A phenylalanine on a helix, next to a strand that offers its backbone for pairing, marked this site on YigI, a medium/long-chain acyl-CoA thioesterase from Rhodococcus. The binder was a nanobody, and numbering runs sequentially along each chain. All structures were modeled, and every statement about binding is a prediction drawn from them rather than a measurement.

Target sequence: MRRAQLVSTDGGIVEVRLSNRPELRQQHGFVHGGVISYLADNAVTFAGGIALGGDAVTAHCTVDFARPATGEYLIARAHAVSSTRNQAVCHCTVYSIDGDTERIVAVAQGTVVTARTS

Starting nanobody: EVQLVESGGGLVQPGGSLRLSCAASGFTFSDYYMSWVRQAPGKGLEWIGRIDTGGTTSYNPSLKSLVTISRDNSKNTLYLQMNSLRAEDTATYYCARMNIIILEEFGLEVIYPAYWGQGTTVTVSS

Predicted complex (target, then binder):
Amino acid sequence: MRRAQLVSTDGGIVEVRLSNRPELRQQHGFVHGGVISYLADNAVTFAGGIALGGDAVTAHCTVDFARPATGEYLIARAHAVSSTRNQAVCHCTVYSIDGDTERIVAVAQGTVVTARTS
Amino acid sequence: EVQLVESGGGLVQPGGSLRLSCAASGFTFSDYYMSWVRQAPGKGLEWIGRIDTGGTTSYNPSLKSLVTISRDNSKNTLYLQMNSLRAEDTATYYCARMNIIILEEFGLEVIYPAYWGQGTTVTVSS
Repeated sequence: MRRAQLVSTDGGIVEVRLSNRPELRQQHGFVHGGVISYLADNAVTFAGGIALGGDAVTAHCTVDFARPATGEYLIARAHAVSSTRNQAVCHCTVYSIDGDTERIVAVAQGTVVTARTS
Repeated sequence: EVQLVESGGGLVQPGGSLRLSCAASGFTFSDYYMSWVRQAPGKGLEWIGRIDTGGTTSYNPSLKSLVTISRDNSKNTLYLQMNSLRAEDTATYYCARMNIIILEEFGLEVIYPAYWGQGTTVTVSS
């Protein structure tokens, strides 16, 4: 993979974007919490995978919702806070984007582990 | 070979301004999203912002009022303007070329720095 050729410092910085489509909204026009959690989980998994240099799975992910999500799209930004050979602890913040306005809608923390192989 | 070379770092007093440059070569610069990332001593990586191929920027909200990212595709050069610098802005600043992975089945677009320069150091101190 191209990222495997990267001369990198420690940690993975990842942005994961999801367009805020009508199908993702609840009855009152806000994005469903499950969608926000899905986005955060993916961002944490990718950030941890980059930090660990390979295939990884999320062992734990906790999401705290801060505000309703109403903007044009969602962005999750995640990075590894610390890592070992087999494990990365990641932080993620989820934003709702509306034009040039960004609002935090959730924060997440997770533990990502190397995919165990034989 | 992809090369990214940052320059313009140095010592600056609090309240000062500094403009960093990143010279890119070995790829078609205008085709890629680019970003700036920094790392303060003893800290993790902090994403500053990204600029797309058309010049549209997205910034870390905590830094948005302090920084401006621009690019000159005719010179294959990425820029970071920093104003009102503080001691906490002391860091090594990296230029990065972004990869984009589209996960159509999941409705996701993953954007991350895949190629990095060696960095340029900014020290904000009296």

At the start, Glu109 and Ile111 of the nanobody's CDR3 paired backbone to backbone with target Arg17 and Glu15, while Leu103 and Val110 rested on that phenylalanine, target Phe46. CDR2 added polar contacts, and the framework covered target Ile13. Each variant was built on the best design so far, its parent.

The first variant changed Arg97 to Glu, Leu103 to Phe, Ile111 to Asn and Tyr115 to Phe, and computed binding went down. Leu103 had lain against target Phe46 and Ile111 against target Arg17, so a bulky ring and a polar amide may have fitted poorly. No reliable pose emerged to check this.

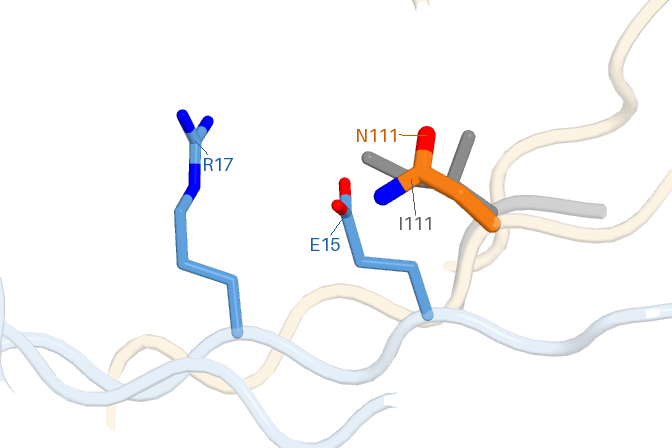
Ile111 to Asn near target Glu15 and Arg17, with the old side chain gray, the new one orange and target residues blue. Only one of the repeated predictions is pictured each time, with dashes for its possible hydrogen bonds; only those that persist from model to model count as bonds in the text.

Replacing Ser58 with Ala and Phe106 with Glu sent computed binding up, making this the parent. Ala58 gave up a hydrogen bond to target Arg77, and binder Pro61 left target Tyr95, while Glu106 kept the backbone hydrogen bond to target Tyr38. These contacts did not explain the gain.

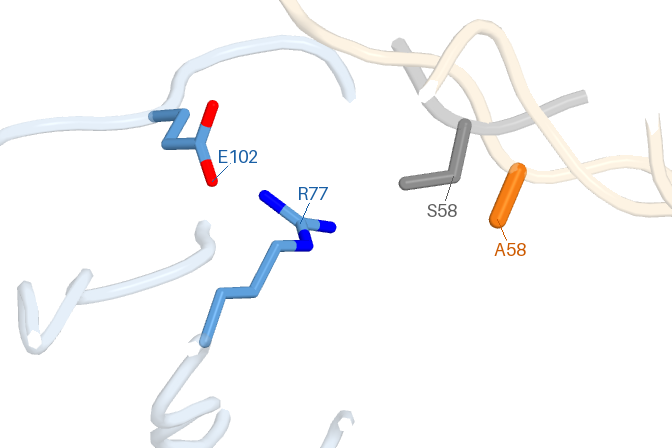
Ser58 to Ala beside target Arg77 and Glu102.

With Gly107 to Leu, Leu108 to Val and Tyr115 to His, computed binding fell. Leu108 had nestled among target Val16, Leu18, Tyr38 and Asn42, a pocket the shorter valine only grazed. Leu107 met target Arg21 but lacked glycine's hydrogen bonds to target Ser19, and the pose moved. Either loss could have been responsible.

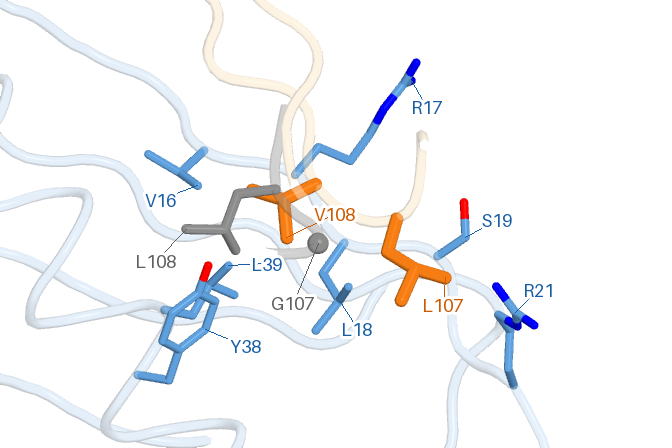
Leu108 to Val and Gly107 to Leu among target Val16, Leu18, Ser19, Arg21 and Tyr38.

Next came Glu109 to Asn, Tyr112 to Phe, Pro113 to Phe and Ala114 to Phe, and computed binding dropped steeply. In the parent, Glu109 formed a salt bridge with target Arg17, Tyr112 touched target Val14 and Ile50, and Pro113 sat on target Ile13. Consecutive phenylalanines may have crowded this stretch, though the variant could not be placed with confidence.

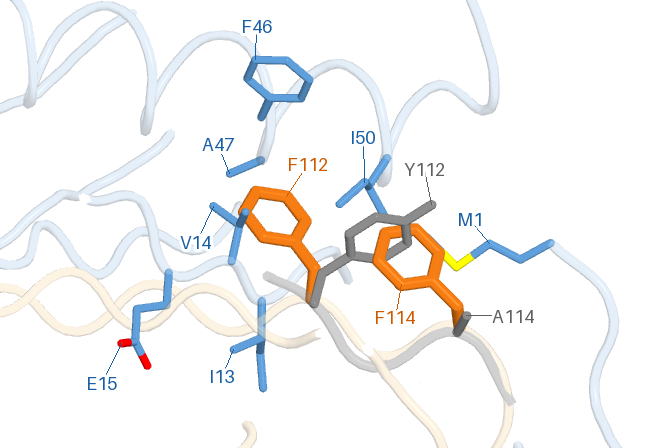
Tyr112 to Phe and Ala114 to Phe, laid onto the parent's pose near target Ile13, Val14 and Ile50.

Pro113 to Phe, paired with Tyr115 to Lys, took computed binding far down. Phe113 traded proline's packing on target Ile13 for a backbone hydrogen bond, and Lys115 found no stable partner. The nanobody shifted, parting its Trp47 from target Arg77 and breaking the salt bridge between its Arg50 and target Glu15. Proline's rigid ring may have helped set the orientation.

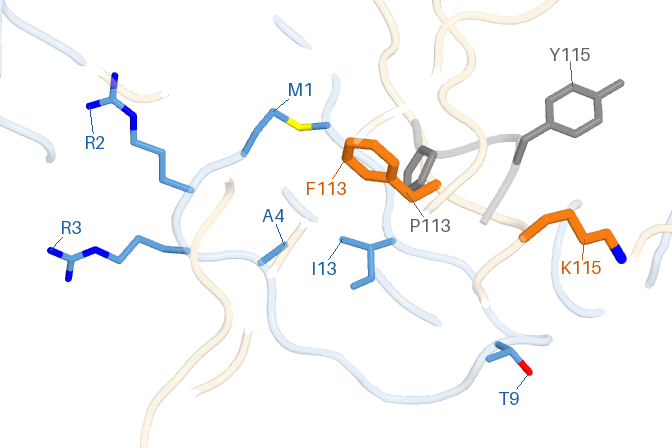
Pro113 to Phe and Tyr115 to Lys with target Arg2, Thr9 and Ile13.

A variant combining Asn99 to Ala, Leu108 to Met, Glu109 to Tyr and Val110 to Ile lowered computed binding sharply. Met108 reached target Leu39 but lost Asn42 and Ser19, and Tyr109 kept the backbone pairing without the salt bridge. Ile110 still met target Val16 and Phe46, but binder Ile101 and Tyr112 took Leu103's place on Phe46, suggesting that the extra bulk had rearranged the loop.

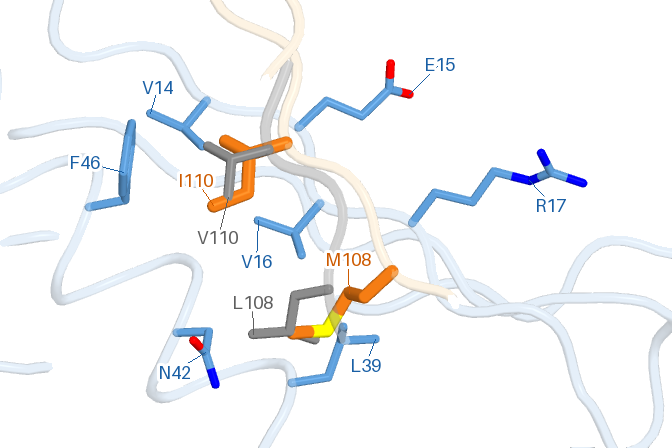
Leu108 to Met and Val110 to Ile against target Val16, Leu39, Asn42 and Phe46.

Gly55 to Asp, Ala58 to Ser and Met98 to Leu together raised computed binding, and all were carried forward. The restored serine hydrogen-bonded to target Arg77 and Glu102, which alanine's methyl could not do, while the other replacements made no lasting contact. That made the hydroxyl a plausible contributor, although an earlier variant had improved while losing it.

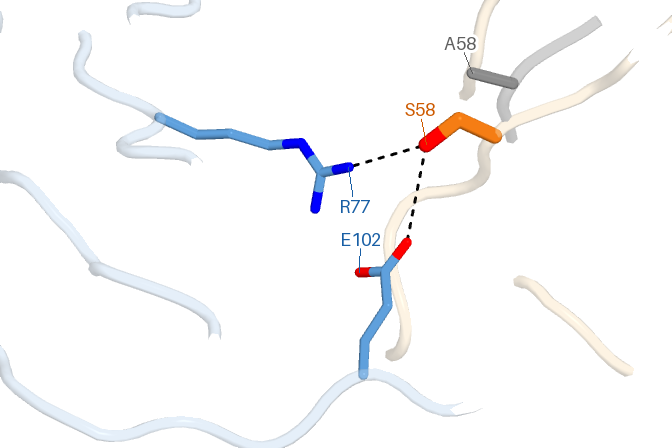
Ala58 to Ser with target Arg77 and Glu102.

On this new parent, Glu105 to Gly, Val110 to Ile and Ile111 to Thr brought a large fall in computed binding. Positions 110 and 111 kept their contacts, yet the pose changed, separating binder Ser58 from target Arg77 and binder Leu103 from target Phe46. Once again, isoleucine at 110 coincided with Leu103 being dislodged.

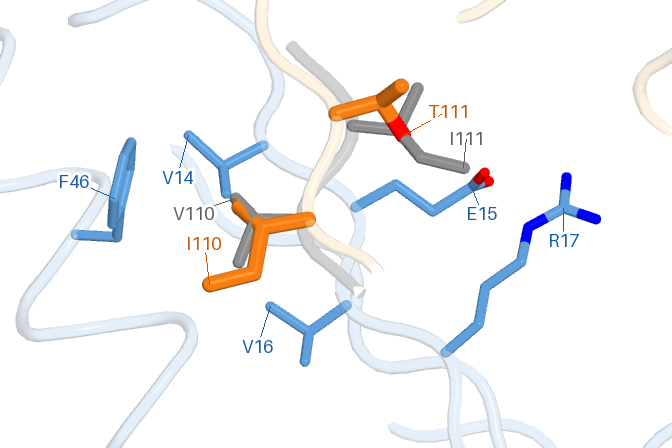
Val110 to Ile and Ile111 to Thr alongside target Glu15, Val16, Arg17 and Phe46.

After Tyr59 to Trp, Leu108 to Asn, Val110 to Thr and Pro113 to Lys, computed binding was far lower. Leu108, Val110 and Pro113 had covered a largely nonpolar surface that included target Tyr38, Val16, Phe46 and Ile13. Burying polar or charged groups there would probably be costly, but there was no trustworthy pose to inspect.

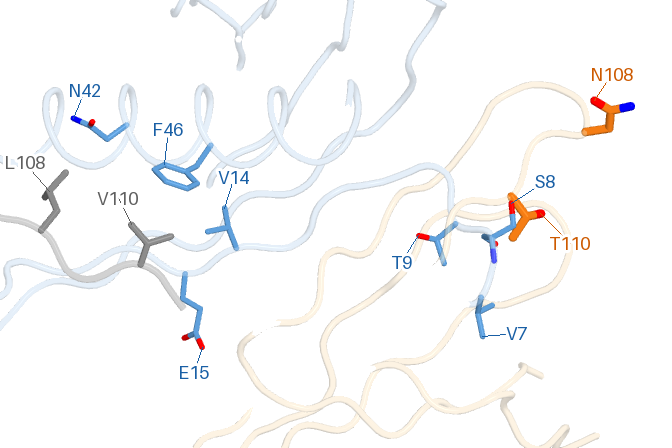
Leu108 to Asn and Val110 to Thr, overlaid on the parent's pose with target Val14, Asn42 and Phe46.

The next variant carried Tyr59 to Arg, Leu98 to Ala, Glu109 to Gln and Tyr115 to Trp; computed binding went up, and it became the parent. Gln109 held the backbone pairing with target Arg17 without the salt bridge, so that charge was apparently dispensable. Arg59 only brushed the target, and Ala98 and Trp115 had no steady partners. Binder Glu106 settled against target Tyr38, while binder Lys64 and Gly107 lost hydrogen bonds to target Asp100 and Ser19, respectively. The source of the gain remained unclear.

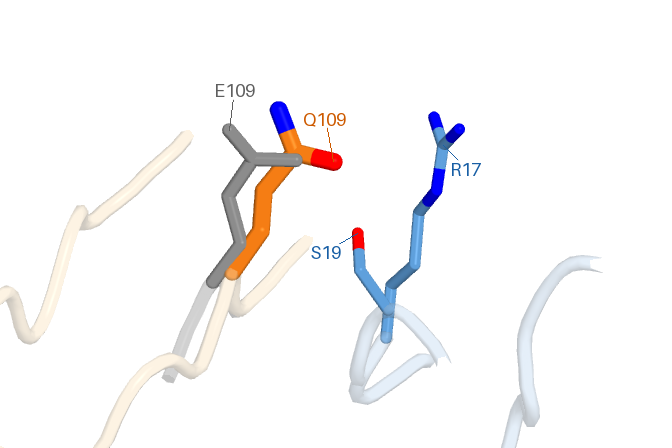
Glu109 to Gln next to target Arg17 and Ser19.

Leu108 to Val, Gln109 to Arg, Val110 to Leu and Pro113 to Ala drove computed binding down heavily. With no dependable pose, only the parent's contacts offered clues. Valine probably underfilled the pocket by target Tyr38, leucine changed the shape presented to target Phe46, and arginine put a positive charge beside target Arg17.

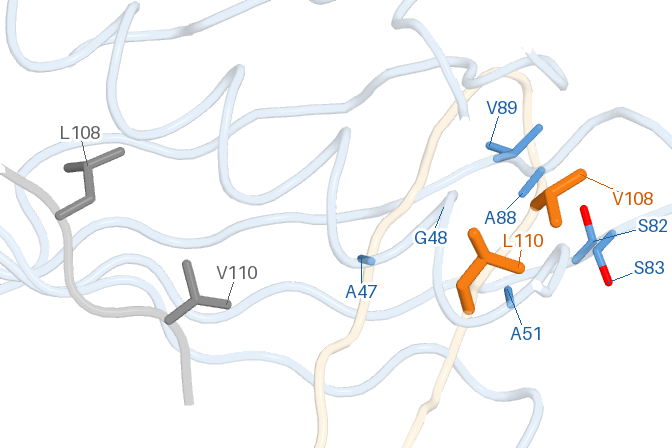
Leu108 to Val and Val110 to Leu, superposed on the parent's pose with target Ala47, Gly48 and Ala51.

When Arg50 to Glu was combined with Arg59 to Ser and Glu106 to Asp, computed binding plunged. Arg50 had formed a salt bridge with target Glu15, so reversing its charge likely turned attraction into repulsion. The shorter Asp106 may also have lost its hold on target Tyr38, but the modeled complex was too uncertain to tell.

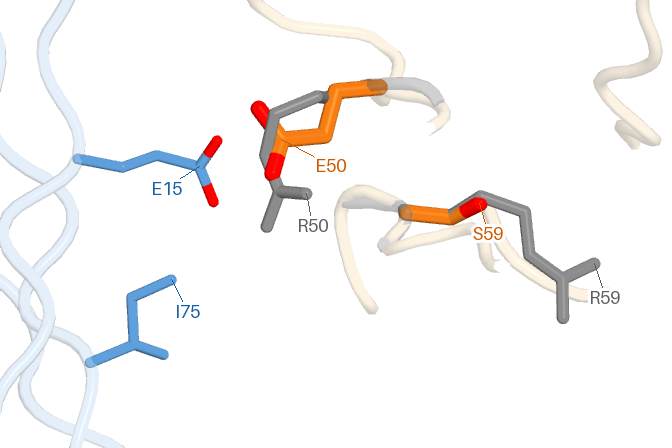
Arg50 to Glu and Arg59 to Ser, placed on the parent's pose near target Glu15 and Ile75.

Another variant made the replacements Arg50 to Asn, Ser58 to Glu and Tyr112 to Phe, and computed binding went down a long way. A neutral asparagine could not supply the salt bridge to target Glu15, and glutamate needed more room than the serine bonded to target Arg77. No convincing pose was found, and a role for the missing Tyr112 hydroxyl could not be excluded.

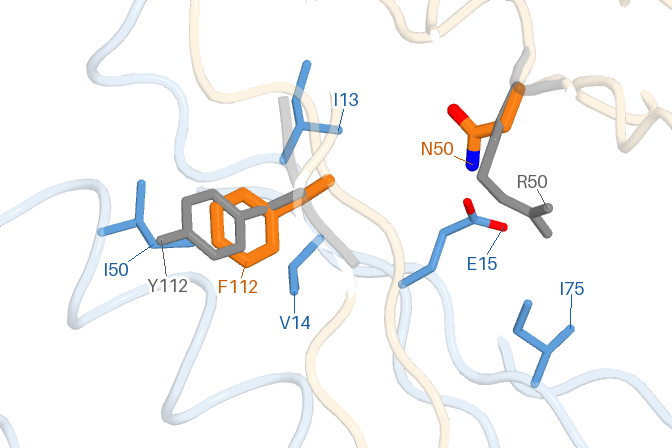
Tyr112 to Phe and Arg50 to Asn, laid over the parent's pose with target Val14, Glu15 and Ile50.

Gln109 to Glu, Val110 to Ile and Ile111 to Thr left computed binding much reduced. The backbone pairing survived, though the salt bridge to target Arg17 did not return. Binder Ser58 gained a hydrogen bond to target Glu15, and binder Ile101 replaced Leu103 on target Phe46. Since earlier parents had carried Glu109, suspicion fell on the other two replacements.

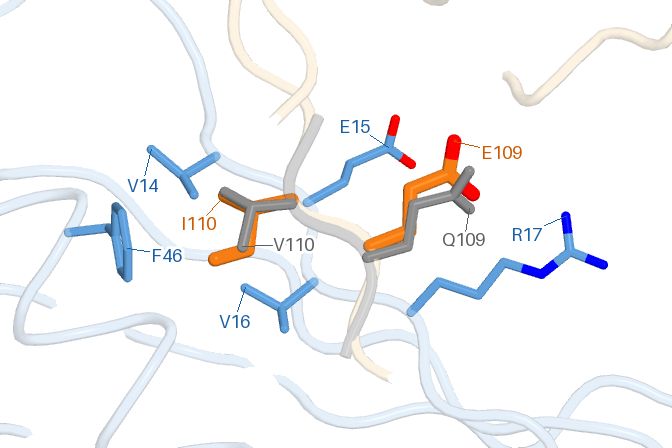
Val110 to Ile and Gln109 to Glu facing target Val16, Arg17 and Phe46.

With Leu103 to Lys, Gly107 to Asp, Gln109 to Arg and Ile111 to Leu, computed binding declined severely. Lysine put a charge where leucine had covered target Phe46, Arg109 risked repelling target Arg17, and aspartate may have strained a turn that suited glycine. These remained inferences, as the variant had no well-defined pose.

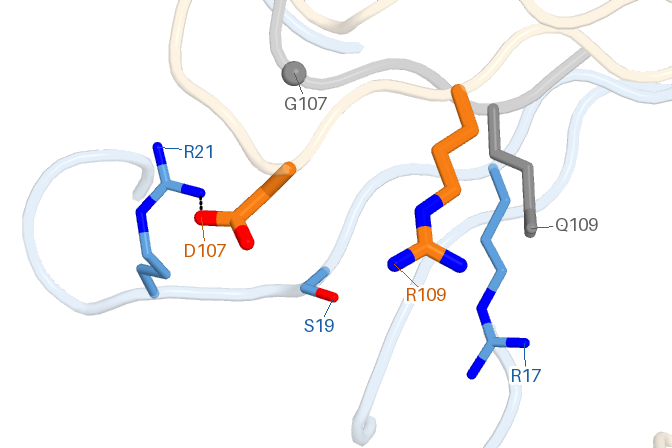
Gln109 to Arg and Gly107 to Asp near target Arg17, Ser19 and Arg21.

The best design overall was the tenth variant, with a confidently predicted interface and computed binding far above the start. Its net replacements were Gly55 to Asp, Tyr59 to Arg, Met98 to Ala, Phe106 to Glu, Glu109 to Gln and Tyr115 to Trp.

Final nanobody: EVQLVESGGGLVQPGGSLRLSCAASGFTFSDYYMSWVRQAPGKGLEWIGRIDTGDTTSRNPSLKSLVTISRDNSKNTLYLQMNSLRAEDTATYYCARANIIILEEEGLQVIYPAWWGQGTTVTVSS

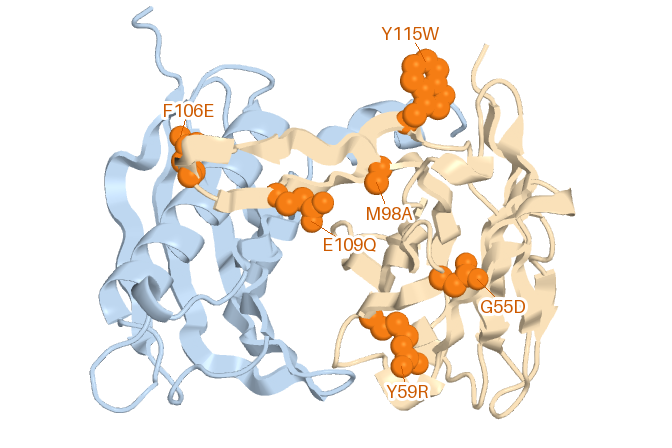
The whole final complex, with the target pale blue, the binder pale orange and side chains that differ from the start as orange spheres.

Because replacements always came in groups, the preferences of single positions were inferred. The predictions favored a CDR3 that paired its backbone at 109 and 111 with target Arg17 and Glu15 and fitted hydrophobic side chains closely around that strand. This meant Leu108 in the pocket by target Tyr38, Val110 and Leu103 on target Phe46, Tyr112 on target Val14 and Ile50, and Pro113 joining framework Val37, Leu45 and Trp47 on target Ile13. Glutamine or glutamate served at 109, with isoleucine at 111. In CDR2, they favored a positive Arg50 opposite target Glu15 and a small residue at 58, such as serine, near target Arg77. They disfavored variants that resized Leu108 or Val110, put polar groups on the hydrophobic contacts, replaced Gly107 or Pro113, removed the charge at 50, or set an arginine against target Arg17.